Target, a META domain-containing protein from an unclassified Mesorhizobium: MLKMVTPSTEPTASVVDQLWLVDYIDGIGAIAAPQATFRVSGAGKAGGSGPCNTYFATAKLDGQTIAIRDIGSTYKACAPEVMAEEKALFDALAKAASYRVDAGKLIIVDKDGREILRFSAAS

Starting design, a 66-residue minibinder: DEDLKRRFAENARWMLEQDGYEVLSMEVELIRTSEGNFLFFRVRVRRPGEPPVNLRLLFRQLDAEQ

Predicted complex (target, then binder):
């Protein structure tokens, strides 16, 4: 009758439907403030704050691979350093190739294995 | 492009649902400009127990061929 659904139970289950704060962006370095955010669903959607504009994307996770495409955002202007952070975030997201969770951090790497994004869970 | 509009509409719906909206209808227009492509959305949404409202949303495509 009703089908029992087993939720994901391992650290990878903590990746989806979790709000992540961006701690590091390739090209910028460590981020203290303002922090962009990132959320990904198991249904192939991603989005958050960039931190100036709201953005969304298509995100496909398969094993340790992640591909982020169809990135779109609202069209608002903020201070130049905030716009630079946002552009770097979107550029890094477009280069995403794989991910891992390490010590409660989400780490995204590019096709060459370079760490390009790091996130902490936003409770 | 019909496929582009569909993909962005699915993404926009998801974003609205994260904010607590039920999406009742959505119309999408692709606007091509010298500064890039934009998608204009006319959306009818509702929060539980409230009457529907109309939203107009403009999004820029960031990974276009430009």
């Amino acid at each position: 009758m009703l089908k029992m659904v087993t939720p994901s139970t391992e650290p990878t289950a903590s990746v989806v439907d979790q709000l992540w704060l961006v701690d590091y962006i390739d090209g910028i370095g460590a981020i203290a403030a303002p922090q962009a955010t990132f959320r990904v669903s198991g249904a192939g959607k991603a989005g958050g704050s960039g931190p100036c504009n709201t953005y969304f994307a298509t995100a496909k996770l398969d094993g340790q691979t992640i591909a982020i495409r169809d990135i779109g955002s609202t069209y608002k202007a903020c201070a130049p350093e905030v716009m630079a952070e946002e552009k770097a975030l979107f550029d890094a997201l477009a280069k995403a190739a794989s991910y891992r969770v390490d010590a409660g951090k989400l780490i995204i790497v590019d096709k060459d294995g370079r760490e390009i994004l790091r996130f902490s869970a936003a409770s | 492009d019909e496929d582009l509009k569909r993909r962005f509409a699915e993404n926009a719906r998801w974003m609205l649902e994260q904010d607590g909206y039920e999406v009742l209808s959505m119309e999408v227009e692709l606007i091509r400009t010298s500064e890039g492509n934009f998608l204009f959305f006319r959306v009818r949404v509702r929060r539980p127990g409230e009457p529907p409202v109309n939203l107009r949303l403009l999004f820029r495509q960031l990974d276009a061929e430009q």

The site consisted of a patch of target strands, including K45, F56 and T58, and the neighbouring loop from D70 to Y75. The binder's first helix lay across the strands and reached D70. Its third strand and the following loop made backbone hydrogen bonds with target S73 and I71, and extended to F90 on a target helix. All structures and binding effects here were computed from modelled interfaces, not measured.

## Candidate 1: R7->Y and F8->N

In the binder's first helix, R7 formed a salt bridge with target D70, while F8 rested against F56, D70, I71 and G72. Replacing them with tyrosine and asparagine was predicted to weaken binding greatly. No reliable binding pose emerged. Losing a charge pair and an aromatic contact together was a plausible cause, though their effects could not be separated.

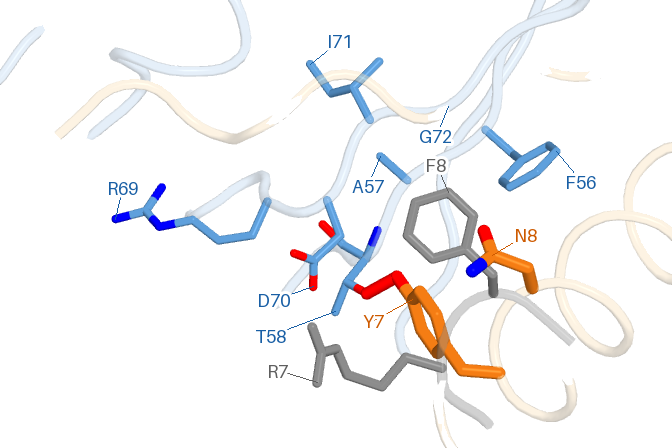
R7->Y and F8->N near target F56, D70 and I71, with old side chains in gray, new ones in orange and target residues in blue. In every panel, a dashed line is a polar contact in that particular model; only those that persist from model to model count as bonds in the text.

## Candidate 2: N11->Y and F38->W

Binder N11, in the first helix, hydrogen-bonded to target K45 and T58 and touched F56, while F38, in the second strand, met target Y75. Enlarging both produced a large predicted loss. The complex could not be modelled with confidence, so crowding by the bigger rings was only a possible explanation.

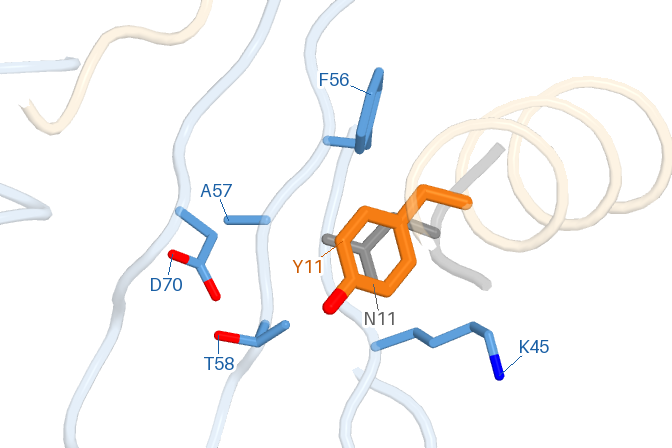
N11->Y beside target K45, F56 and T58.

## Candidate 3: R7->E and A12->I

These replacements reversed the charge of R7, the partner of target D70, and added bulk at A12, which touched target F56. The candidate came out behind in the prediction, and its placement on the target was uncertain. Glutamate would be expected to repel D70, although the branched isoleucine may also have fitted the helix poorly.

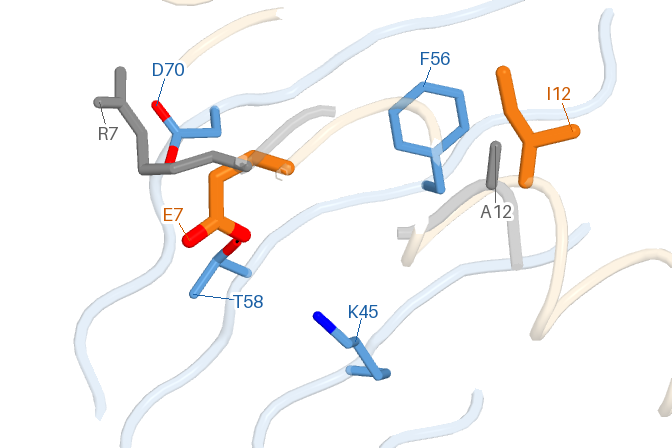
R7->E and A12->I with target F56 and D70.

## Candidate 4: E10->L

Leucine took the place of binder E10, a helix residue that formed a salt bridge with target K45. The replacement was predicted to be tolerated, leaving binding about the same. L10 only grazed K45, while binder N11 gained packing against that lysine. The salt bridge thus seemed either minor or easily compensated. The starting sequence remained the working design.

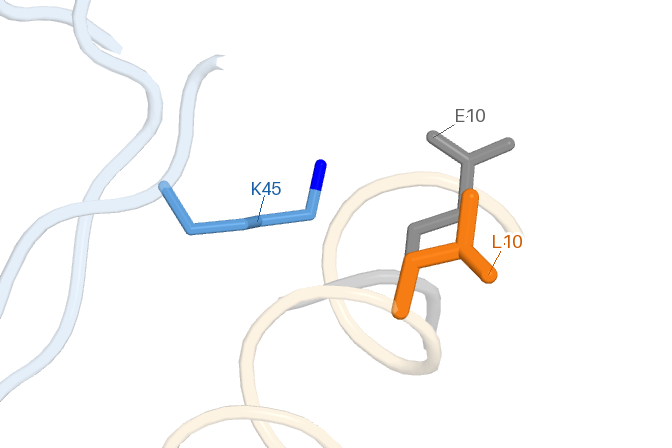
E10->L next to target K45.

## Candidate 5: N11->Q and F59->N

Binder N11, bonded to target K45 and T58, was lengthened by one carbon. F59, which lay in the third strand against target F56, S73 and T74, became a small polar residue. Together they were predicted to weaken binding. There was no dependable pose to inspect, but the longer amide may have misplaced its hydrogen bonds, and asparagine could hardly have filled the space of a phenyl ring.

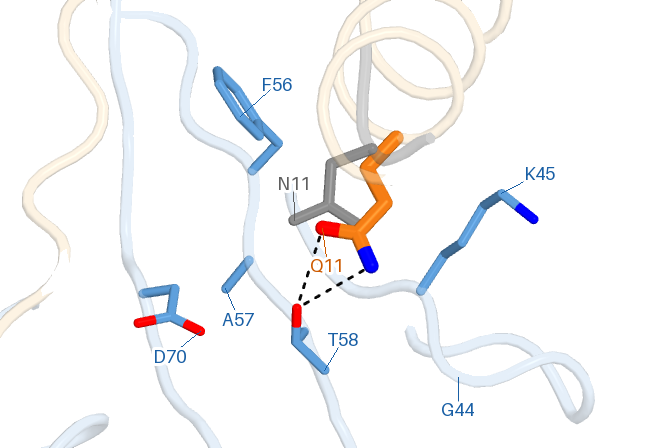
N11->Q among target K45, F56, T58 and D70.

## Candidate 6: L62->I

L62, in the loop after the binder's third strand, made a backbone hydrogen bond with target I71 and nestled against I71 and F90. Exchanging it for its isomer gave a large predicted gain, and this became the working design.

I62 showed the same hydrogen bond and packing partners, so the contacts did not explain the gain. Isoleucine branches closer to the backbone and favors extended conformations, which may have suited a segment pairing with the target's main chain.

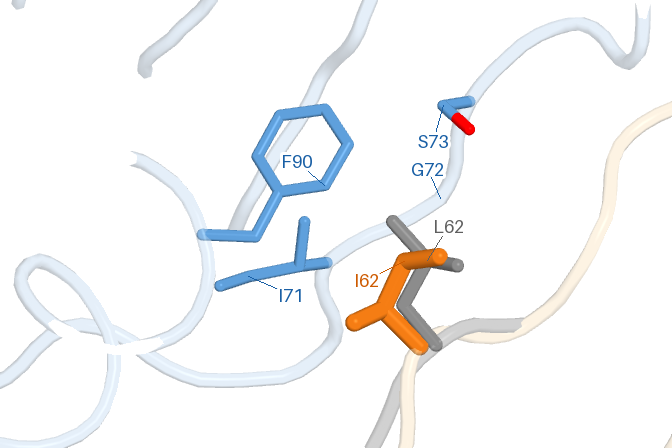
L62->I with target I71, G72, S73 and F90.

## Candidate 7: E35->G and R60->K

E35, in a binder loop, only brushed target Y75. R60, in the third strand, lay against Y75 and shared a backbone hydrogen bond with S73. The pair of replacements came out ahead in the prediction, and both were carried forward.

K60 kept both interactions, and G35 had no persistent target contact. Glycine may have relaxed the loop, or lysine may have sat better along the tyrosine ring, but neither could be credited alone.

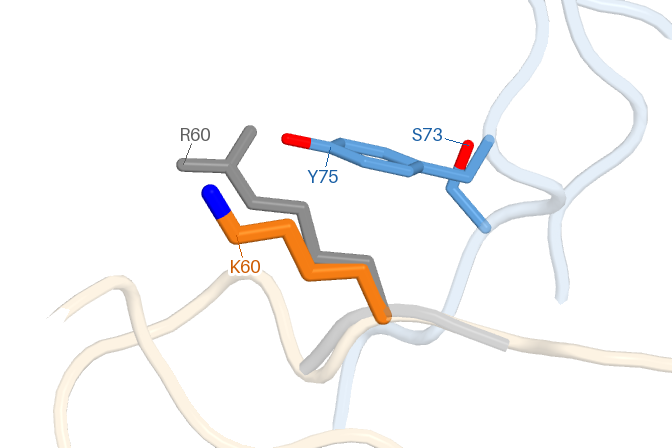
R60->K alongside target S73 and Y75.

## Candidate 8: F38->N

Binder F38, which leaned on target Y75, was changed to asparagine. This was predicted to be severely damaging. N38 made no lasting contact, and binder I62 lost the packing against target G72 and S73 that it had by then acquired. The ring at position 38 probably helped seat the binder along the whole target loop.

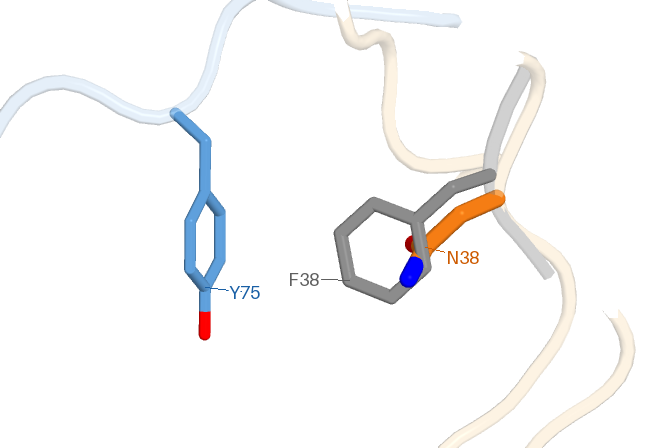
F38->N opposite target Y75.

## Candidate 9: F59->W

Tryptophan replaced binder F59, whose ring touched target F56, S73 and T74. The candidate fell far behind the working design in the prediction. W59 reached the same residues, but binder I62 no longer met S73. The larger ring may have nudged the strand and following loop out of position, even while keeping its own partners.

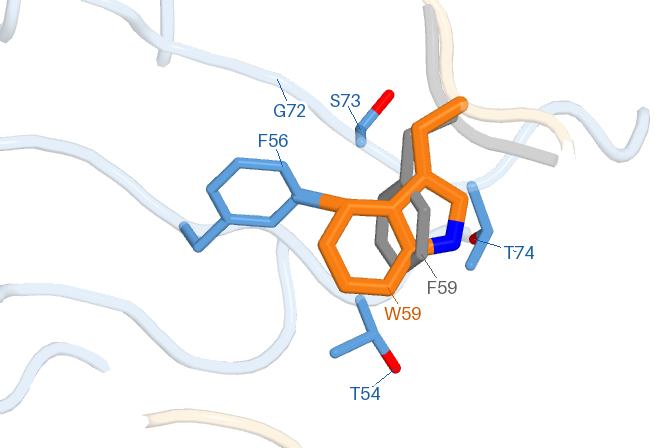
F59->W against target F56, S73 and T74.

## Candidate 10: A12->I and I62->W

In the working design, A12 scarcely reached target F56, while I62 contacted I71, G72, S73 and F90. Making both larger led to a predicted loss.

I12 now packed against F56. W62 kept the backbone bond and most of the packing, trading its packing on S73 for a hydrogen bond, while binder F8 shifted from target I71 to G72. These contacts offered no clear cause, though accommodating the bulkier side chains may have strained the fit.

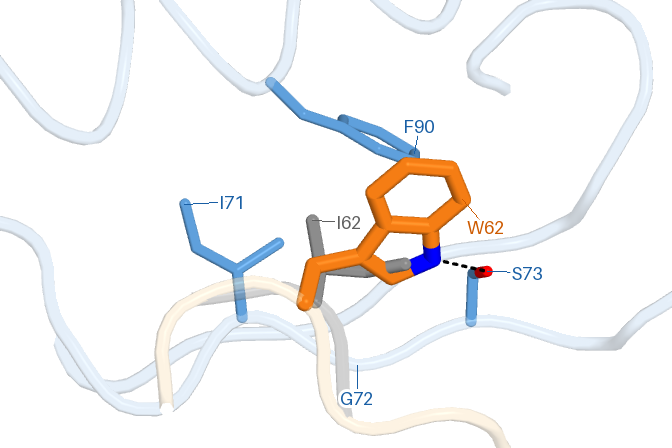
I62->W near target I71, S73 and F90.

## Candidate 11: R7->I and F8->W

Isoleucine replaced R7, the salt-bridge partner of target D70, and tryptophan replaced F8, which sat against F56, D70 and I71. Binding was predicted to weaken sharply.

I7 made only glancing contact with T58 and D70, and W8 touched G72 instead of D70. Binder N11 lost its hydrogen bonds to K45 and T58, and binder I62 lost contact with S73. The missing charge, the larger ring or both probably unsettled the helix.

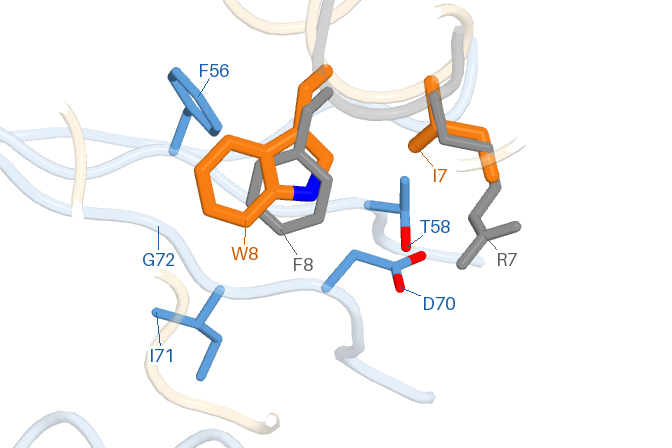
F8->W and R7->I with target F56, T58, D70 and I71.

## Candidate 12: N11->R and K60->R

Arginine went in at binder N11, which bonded to target K45 and T58, and returned at K60, which contacted S73 and Y75. A large predicted loss followed, with no trustworthy pose. Because R60 had been accommodated in earlier designs, suspicion fell mainly on R11, a long, positive side chain introduced beside target K45.

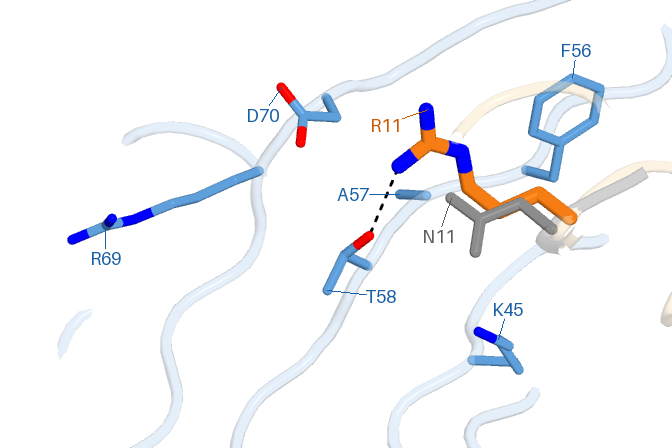
N11->R amid target K45, F56, T58 and D70.

## Candidate 13: W14->E and K60->M

W14, in the binder's first helix, covered target R39, S41, K45, A46 and G47, while K60 lay along Y75 and paired with the backbone of S73. Replacing them with glutamate and methionine was predicted to be highly damaging. The binding geometry was left unresolved. Glutamate probably could not substitute for the broad indole surface, despite the positive charges nearby, but M60 may have contributed too.

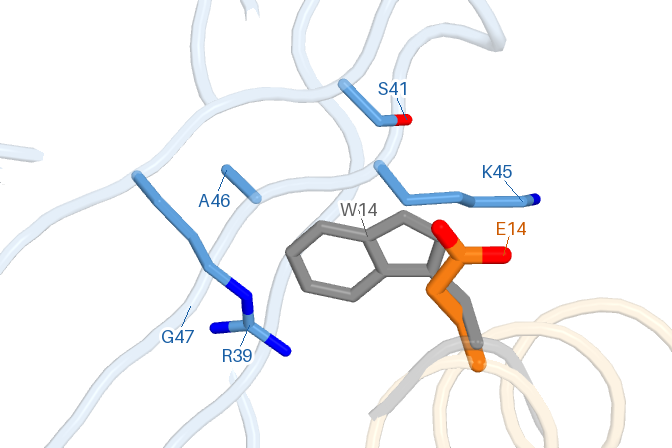
W14->E over target R39, S41, K45, A46 and G47.

## Candidate 14: A12->M and E22->R

Binder A12 was in marginal contact with target F56, and E22, in the first strand, had no regular target partner. The two replacements were predicted to strengthen binding, and both entered the working design.

M12 packed against F56, while R22 still had no regular partner. Binder N11 exchanged its hydrogen bond to T58 for one to the backbone of D70, and binder F59 gained contact with G72. Flexible, helix-friendly methionine plausibly filled the space beside F56 better than the isoleucine tried earlier. Position 12 was never changed alone, however, and the charge reversal at 22 may also have mattered.

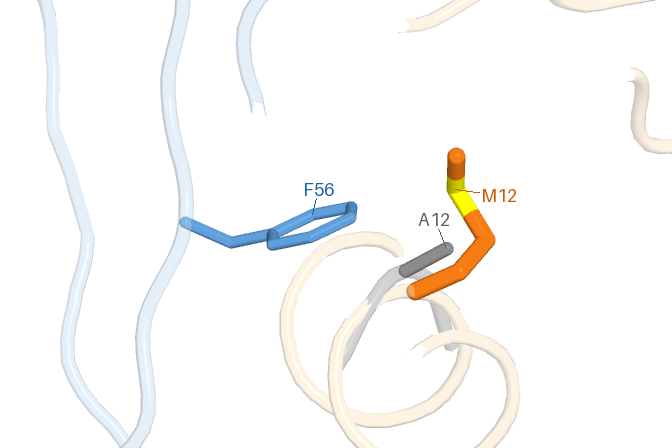
A12->M beside target F56.

## Candidate 15: F8->Q

Glutamine replaced binder F8, whose ring contacted target F56, D70 and I71. This candidate came out behind in the prediction. Q8 hydrogen-bonded to the backbone of D70 but lost the ring's packing. Binder N11 gave up its bonds to K45 and D70 for one to T58, R7 stopped packing against D70, and W14 regained target R39. The new contacts apparently did not repay the loss of aromatic packing.

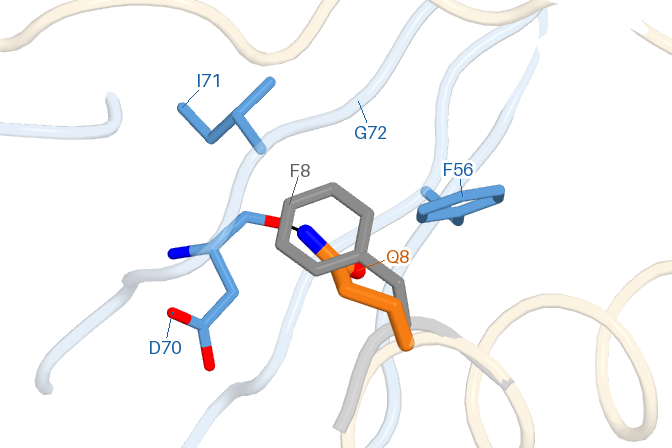
F8->Q facing target F56, D70, I71 and G72.

## Candidate 16: R7->Y and E65->D

Binder R7 held its salt bridge with target D70, and E65, near the binder's C-terminus, only skimmed target D91. Changing them to tyrosine and aspartate brought a large predicted loss.

Y7 still touched D70 but could not pair with its charge, and D65 had no consistent contact. Binder F8 slid from I71 to G72, and N11 again traded its bonds to K45 and D70 for T58. The lost salt bridge seemed the likelier cause, in line with the other replacements of R7.

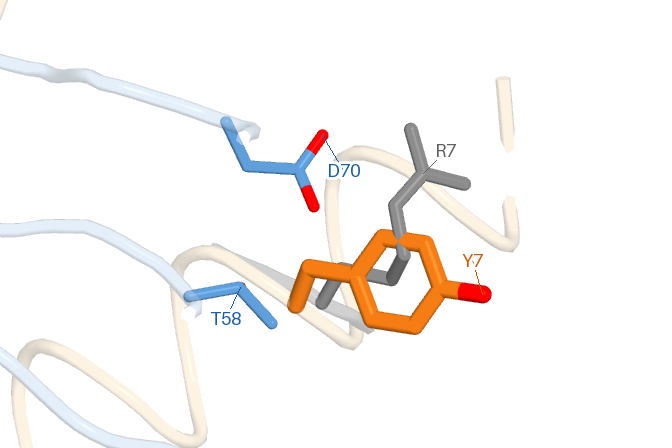
R7->Y near target T58 and D70.

## The resulting design

Candidate 14 was the best overall and came out far ahead of the start in the prediction. It carried A12->M, E22->R, E35->G, R60->K and L62->I, and its interface was modelled with confidence.

Final sequence: DEDLKRRFAENMRWMLEQDGYRVLSMEVELIRTSGGNFLFFRVRVRRPGEPPVNLRLLFKQIDAEQ

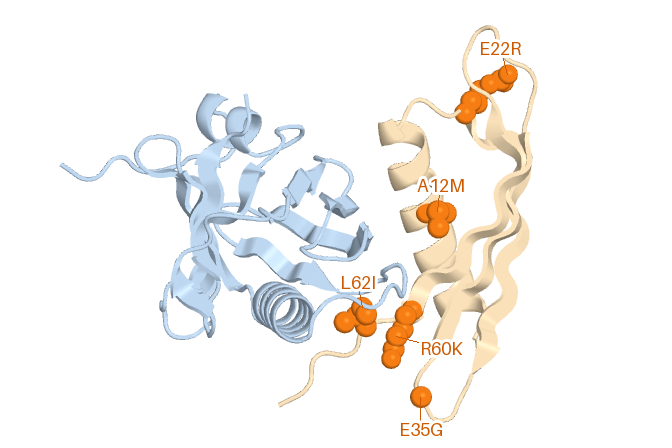
The final complex, with the target in pale blue, the binder in pale orange and side chains that differ from the start as orange spheres.

Along the target loop, the predictions favored backbone hydrogen bonds from binder positions 60 and 62 to S73 and I71, supported by closely fitting side chains. Single replacements gave the clearest evidence: isoleucine over leucine at 62 against I71 and F90, phenylalanine over tryptophan at 59, and phenylalanine over asparagine at 38 against Y75. Either lysine or arginine at 60 could lie along Y75.

On the binder's helix, they favored arginine at 7 for target D70, phenylalanine at 8 and methionine at 12 around F56, a compact hydrogen-bonding asparagine at 11, and tryptophan at 14 over S41 and K45 to G47. Except for F8, these preferences rested on paired replacements. The charge at 10 appeared dispensable. The predictions argued against making the interface aromatics polar, removing the positive charge at 7, or adding bulk at 8, 11, 38, 59 or 62, although extra bulk was tested alone only at 59.